An arginine on a loop of the target, a bacterial TIGR04076 family protein, offered a long, charged side chain to the nanobody studied here. All structures and binding effects described below came from prediction, not from experiments at the bench.

Target sequence: MANYKIKCEAVDIRGESGTCPGSAKCRKGEIYILAARTPEPGGMCGRAFAAVHPMAFAMRWSEKMEWEKAEHVDVICPDGFVTYRLSRIKE

Starting nanobody: EVKLVESGGGLVQPGGSLRLSCAASGSLSSFILVGWYRQTPGKQRDLVADINRYGYAVYGDSVKGRFTISRDNTKNTVYLQMNSLKPEDTAVYYCYGAGFLNIYYWGQGTQVTVSS

Co-folded model of the target and the binder:
């Protein structure tokens, strides 16, 4: 039975600064590990977490979901600033 | 249910300009992103441009500096201003919206042909 951790990386942020203008101030290249608890360190933007969590949860418990078309899944945050890339951490 | 309808396509000479419009039947603000993809026969759709609710746009490398995307929330319409058109810009242009859970909504497409 699959039981992965999911790497969640901020791979692109709209604008020129490389930092999300929202209050969480996500920076390009930040990496979060999605597992049993909310991400560490310092936590993830709550709105972004809500958007990625359903897909990340399904990816933890499967080798591949039908909606996965590549080795990674990209999810756009609800405000349309940050693109998060989800992938399984394989050991 | 939101529908997206493109208009403004057509035949234009190289170096010319064209403006595409995409009218949404519902509120554009329900989309995380709205924008345009284009497709030539036998190839995958390529991002032309999209824009978030706050006006932050992204452009495909081949169109940067020539194309400008904008949105008018009061008219529920997205515009693509295409300047300095090249034969390589010939394609079917699709309006799209990215909704909740990254579900994409597509228009039916409008043909743009750049030829002398």
């Amino acid at each position: 039975m699959a039981n992965y951790k999911i790497k969640c990386e901020a791979v692109d942020i709209r604008g020129e600064s490389g930092t999300c203008p929202g209050s969480a101030k996500c920076r390009k290249g930040e990496i979060y590990i999605l597992a049993a608890r909310t991400p560490e360190p310092g936590g993830m933007c709550g709105r972004a977490f809500a958007a990625v969590h359903p897909m990340a949860f399904a990816m933890r418990w499967s080798e591949k979901m039908e909606w996965e078309k590549a080795e990674h899944v990209d999810v756009i945050c609800p405000d349309g600033f940050v693109t998060y890339r989800l992938s399984r951490i394989k050991e | 249910e939101v529908k997206l309808v493109e208009s403004g396509g057509g035949l234009v000479q190289p170096g010319g300009s064209l403006r595409l419009s995409c009218a949404a039947s519902g509120s554009l603000s329900s989309f995380i992103l709205v924008g345009w993809y284009r497709q030539t026969p036998g190839k995958q759709r390529d991002l032309v441009a999209d824009i978030n609710r706050y006006g932050y746009a992204v452009y495909g490398d081949s169109v940067k500096g020539r194309f400008t995307i904008s949105r008018d929330n009061t008219k529920n319409t997205v515009y693509l201003q295409m300047n300095s058109l090249k034969p390589e810009d010939t394609a079917v242009y699709y309006c799209y919206g990215a909704g909740f859970l990254n579900i994409y909504y597509w228009g039916q497409g409008t043909q743009v042909t750049v030829s002398s």

Residues are numbered sequentially along each chain, not by an antibody scheme. That arginine, R14, shared the site with the target's strand residues D12, I13 and D74 to I76, and loop residues G15, P21 and C77 to F81. The nanobody approached mainly through CDR2, with help from CDR1 and CDR3. Each round edited the best design so far, called the current lead.

Round 1 made N52W/Y56H in CDR2. N52 had rested on the target's G80 and hydrogen-bonded to its backbone, while Y56 had lain against R14, G15 and F81, with a backbone hydrogen bond to R14. The variant was a far poorer predicted binder and had no reliable placement on the target. Tryptophan may have been too bulky beside G80, or histidine too small to replace tyrosine, but the pair could not separate these explanations.

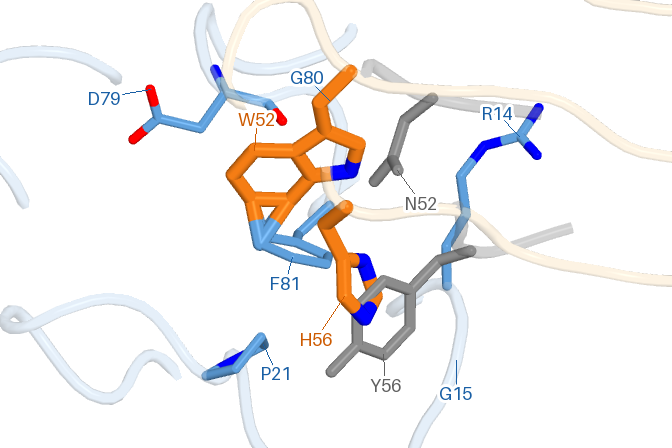
N52W/Y56H near the target's R14, G15, G80 and F81, with old side chains in gray, new ones in orange and target residues in blue. Each close-up shows one of several predicted models, with close polar atoms joined by dashes; the description keeps to bonds found in a majority of the models.

Round 2 combined V58Y in CDR2 with Y104E in CDR3. V58 had leaned on the target's R14, and Y104 had only grazed I76. Predicted binding was about the same, so the lead stood. Y58 contacted R14 and hydrogen-bonded to D12, while E104 merely brushed the target's K69. The nanobody's A57 gained a backbone hydrogen bond to G15, but D50 and Y56 lost their backbone hydrogen bonds with R14, so gains and losses may have cancelled.

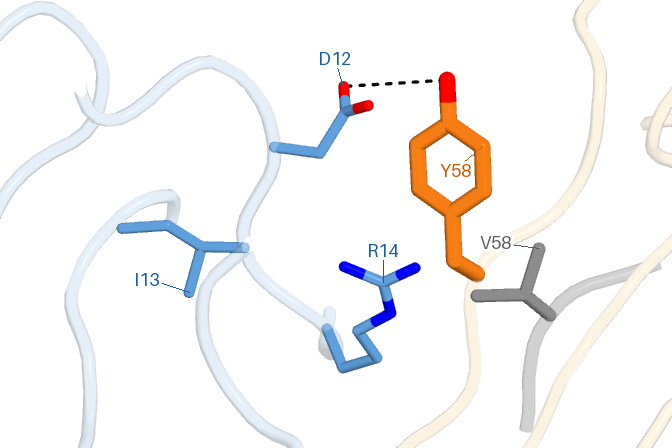
V58Y beside the target's D12, I13 and R14.

Round 3 tried D50Y/Y56Q in CDR2. D50 had held the target's R14 through a salt bridge and a backbone hydrogen bond, and Y56 had covered R14, G15 and F81. This was a much poorer predicted binder, with no dependable pose. Losing the charge partner of R14, the aromatic ring beside it, or both could have been responsible.

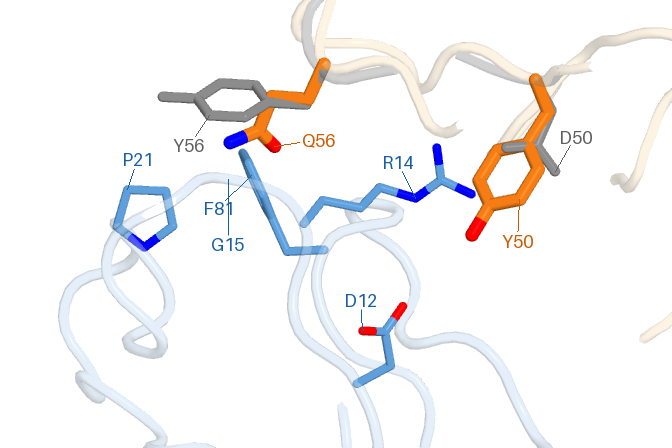
D50Y/Y56Q laid onto the earlier design's pose, near the target's R14, G15 and F81.

Round 4 introduced A98R in CDR3, where alanine had made no consistent contact with the target. The result was neither a better nor a poorer predicted binder, and it was set aside. The longer side chain reached the target's I76, but that contact alone apparently added little.

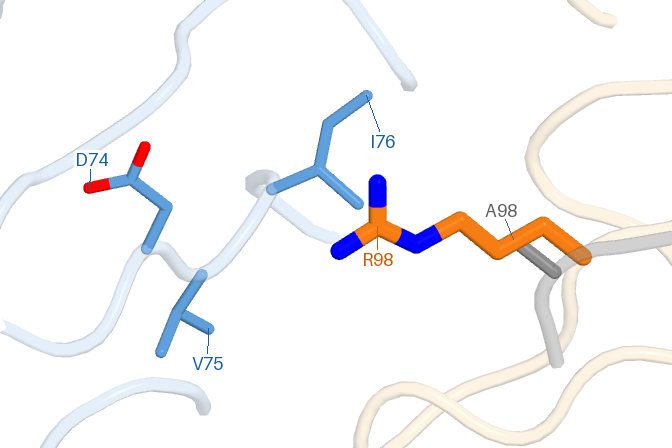
A98R beside the target's D74, V75 and I76.

Round 5 tested A57T at a CDR2 position that had only skimmed the target's R14. The prediction was essentially unchanged, and so was the lead. T57 formed a backbone-to-backbone hydrogen bond with G15, which needs no particular side chain. Meanwhile, backbone hydrogen bonds from the nanobody's D50 and Y56 to R14, and from its R53 to P78, disappeared, suggesting another even trade.

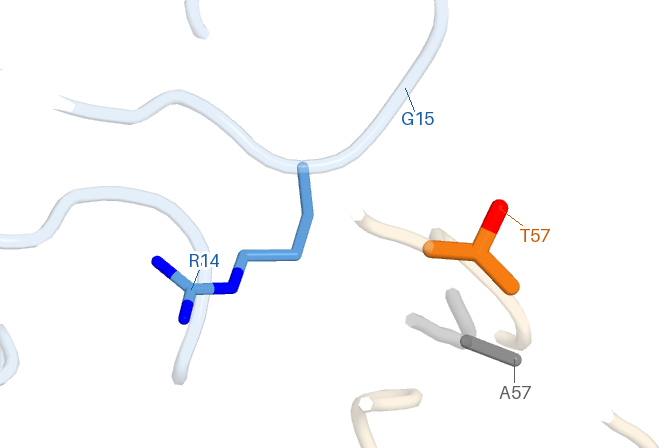
A57T beside the target's R14 and G15.

In round 6, D50E lengthened the acid that had paired with the target's R14. It gave a poorer predicted binder that could not be placed with confidence. Because the charge was preserved, geometry was the likely problem: an extra methylene may have carried the carboxylate beyond its best position against the arginine.

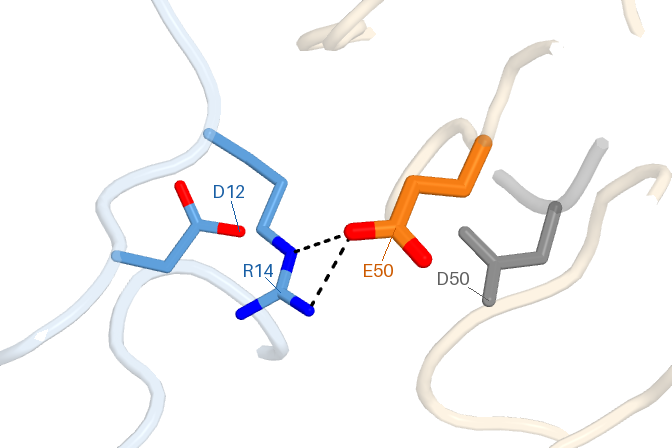
D50E near the target's D12 and R14.

Round 7 made L33W in CDR1, where leucine had touched both R14 and I76 of the target. A far poorer predicted binder resulted, and no trustworthy pose emerged. The space between those residues probably suited a medium aliphatic side chain and could not take a rigid double ring.

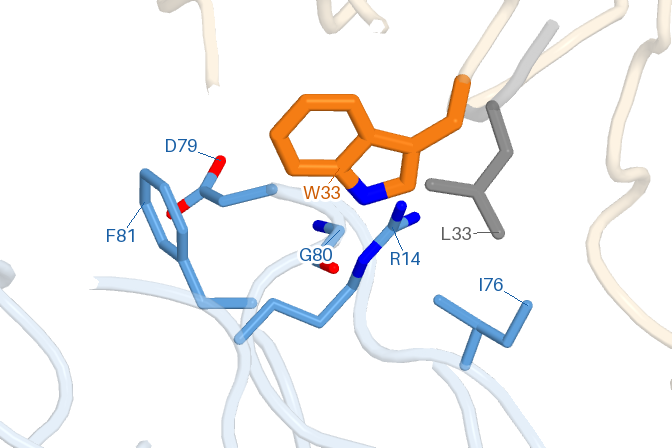
L33W with the target's R14, I76, D79, G80 and F81.

Round 8 paired V58L with A98R. Valine had contacted the target's R14, while alanine had made no lasting contact. The pair was a better predicted binder and became the current lead. L58 spanned D12 and R14, and R98 lay against I76 while hydrogen-bonding to the backbone of D74. Elsewhere, the nanobody's L33 reached G80, Y56 reached P21 and A57 bonded to the G15 backbone, although D50 and Y56 lost their backbone bonds with R14. Since A98R alone had been neutral, the gain probably needed the leucine, either by itself or together with the arginine.

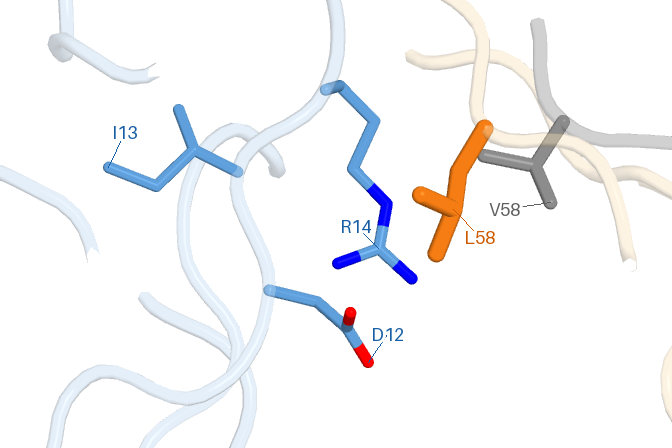
V58L beside the target's D12, I13 and R14.

Round 9 applied Y104E to the new lead, in which this CDR3 tyrosine had no persistent target contact. The variant was a better predicted binder and took over as lead, carrying V58L/A98R with it. E104 made no persistent contact either, but the nanobody's nearby N102 now packed against I76 and regained a hydrogen bond to its backbone. The edit may have acted indirectly by settling CDR3. It had brought no net gain alongside V58Y, so its value may have depended on the other residues present.

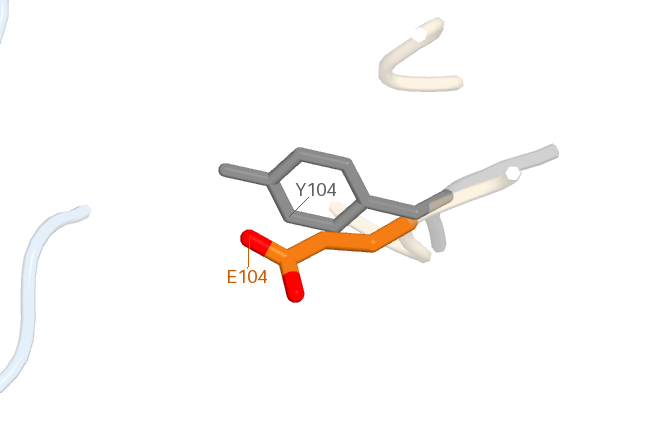
Y104E, with no target residue close enough to be drawn.

Round 10 made Y54V/R98L. Y54, in CDR2, had rested on the target's D79 and F81, and R98 had engaged I76 and the D74 backbone. The outcome was a much poorer predicted binder. V54 kept only F81, and L98 kept only I76. The nanobody's I32 also lost I76, L33 lost G80, and N52 lost a hydrogen bond to the D79 backbone. Both replacements were shorter and nonpolar, and either could have loosened the fit.

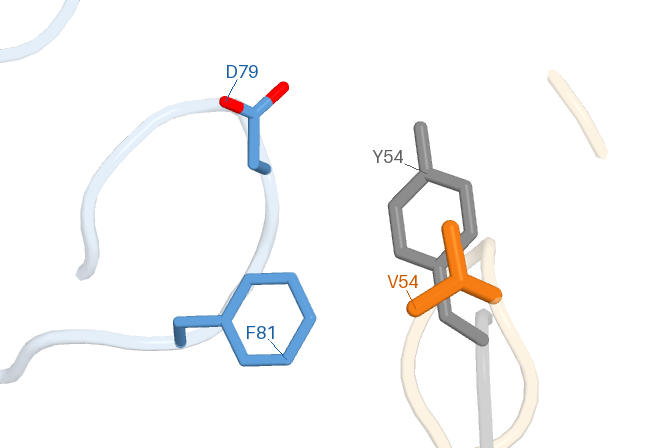
Y54V beside the target's D79 and F81.

Round 11 tested L33A/N52D. L33 had touched the target's R14, I76 and G80, while N52 had hydrogen-bonded to the backbone of D79 and G80. This too was a far poorer predicted binder, lacking any convincing pose. Alanine may have left a cavity, while aspartate would have given up a hydrogen-bond donor and put negative charge near D79. Their separate effects remained unknown.

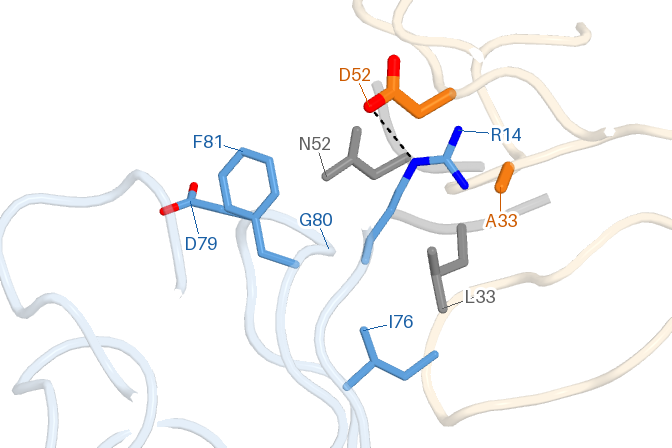
L33A/N52D with the target's R14, I76, D79, G80 and F81.

In round 12, L58G removed the side chain that had stretched across the target's D12 and R14. The edit produced a poorer predicted binder. G58 scarcely reached R14, and the nanobody's L33 lost contact with G80. This supported a packing role for the leucine, though glycine's added flexibility could also have contributed.

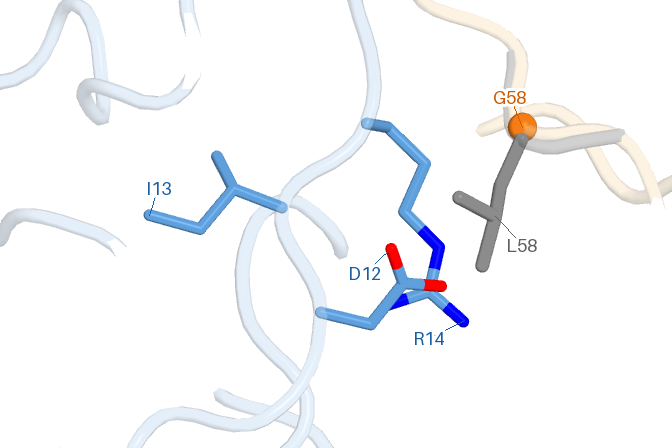
L58G beside the target's D12, I13 and R14.

Round 13 combined L58A with R98F, replacing the residues that had met the target's D12 and R14 on one side and D74 and I76 on the other. The combination was a far poorer predicted binder. A58 retained only R14, and F98 touched I76 without bonding to D74. Although the nanobody's N52 gained contact with F81, I32 lost I76, and N102 lost both V75 and its hydrogen bond to I76. A weaker hold on that strand probably compounded the reduced packing at position 58.

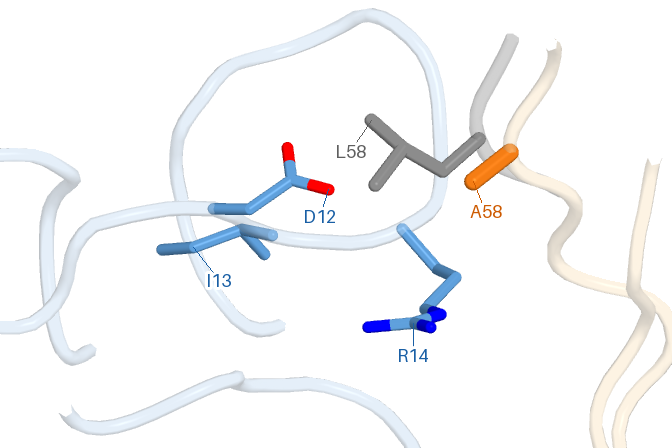
L58A beside the target's D12, I13 and R14.

Round 14 made D50L, exchanging the salt-bridge partner of the target's R14 for a hydrocarbon of similar size. It was a much poorer predicted binder, and its position on the target was uncertain. Taken with D50E, this suggested that the site needed both negative charge and the short reach of aspartate.

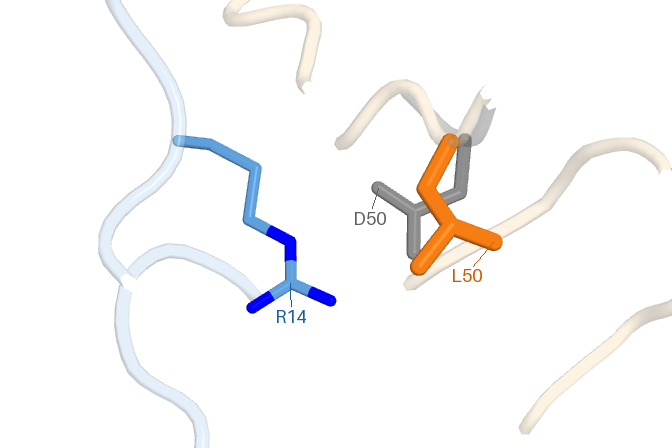
D50L laid onto the earlier design's pose, beside the target's R14.

Round 15 tried N52M/L58R. N52 had bonded to the target's backbone at D79 and G80, and L58 had covered D12 and R14. The variant proved a far poorer predicted binder, with no credible pose. Methionine could not have reproduced the amide's hydrogen bonds, and arginine might have been repelled by R14 despite the nearby D12. Neither edit was tested alone.

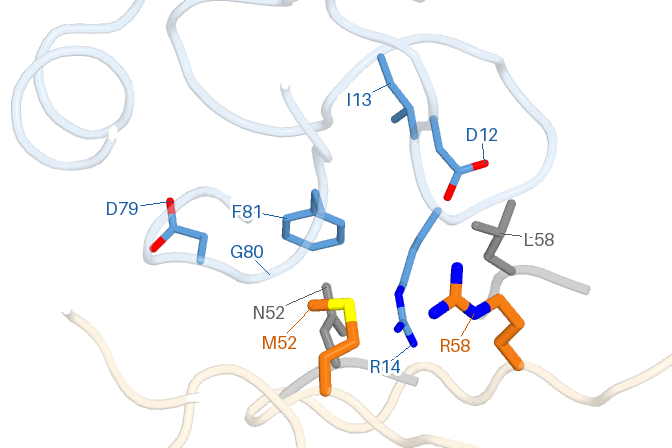
N52M/L58R near the target's D12, R14, D79 and G80.

Round 16 made Y54A, removing the ring that had lain against the target's D79 and F81. This yielded a far poorer predicted binder, and the pose shifted. A54 touched only F81. The nanobody's R53 lost its salt bridge with D79, Y56 lost its packing on R14, and A57 lost its bond to G15, while its F100 moved against the target's A51, M55 and V75. The tyrosine had probably helped hold all of CDR2 in place, which would also fit the result with Y54V/R98L.

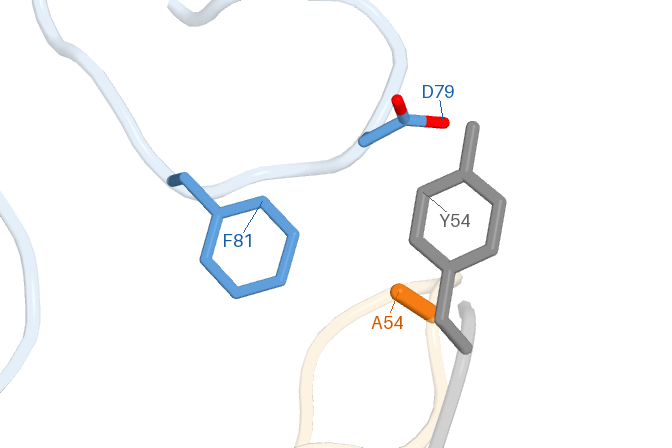
Y54A beside the target's D79 and F81, with the old binder laid onto the new pose.

The best design overall was the round 9 lead, V58L/A98R/Y104E. It was a far better predicted binder than the starting nanobody, although confidence in its modelled interface was only moderate.

Final nanobody: EVKLVESGGGLVQPGGSLRLSCAASGSLSSFILVGWYRQTPGKQRDLVADINRYGYALYGDSVKGRFTISRDNTKNTVYLQMNSLKPEDTAVYYCYGRGFLNIEYWGQGTQVTVSS

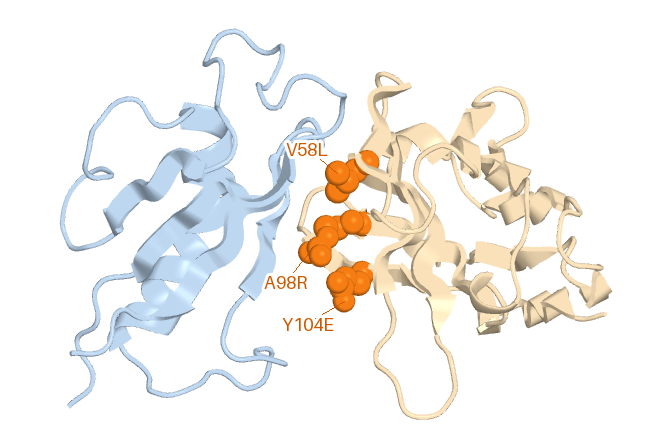
The whole final complex, with the target in pale blue, the nanobody in pale orange and side chains that differ from the start as orange spheres.

The predictions favored a nanobody that surrounded the target's R14, with a short acid, D50, for the salt bridge, a medium aliphatic L33 bridging to I76, and L58 extending to D12. At the target's D79 to F81 loop, they favored the aromatic Y54, accompanied by R53 as a charge partner for D79. The small amide N52 and the aromatic Y56 also appeared worth keeping, though both were changed only in paired edits. Along the target's D74 to I76 strand, the preferred CDR3 offered backbone hydrogen bonds from R98 and N102, with E104 apparently helping indirectly.

The changes to avoid, on these predictions, were lengthening or neutralizing the nanobody's D50, putting a bulky ring at position 33, and stripping the side chains from positions 54 or 58. Nonpolar replacements for R98 were also suspect, on the evidence of paired edits alone.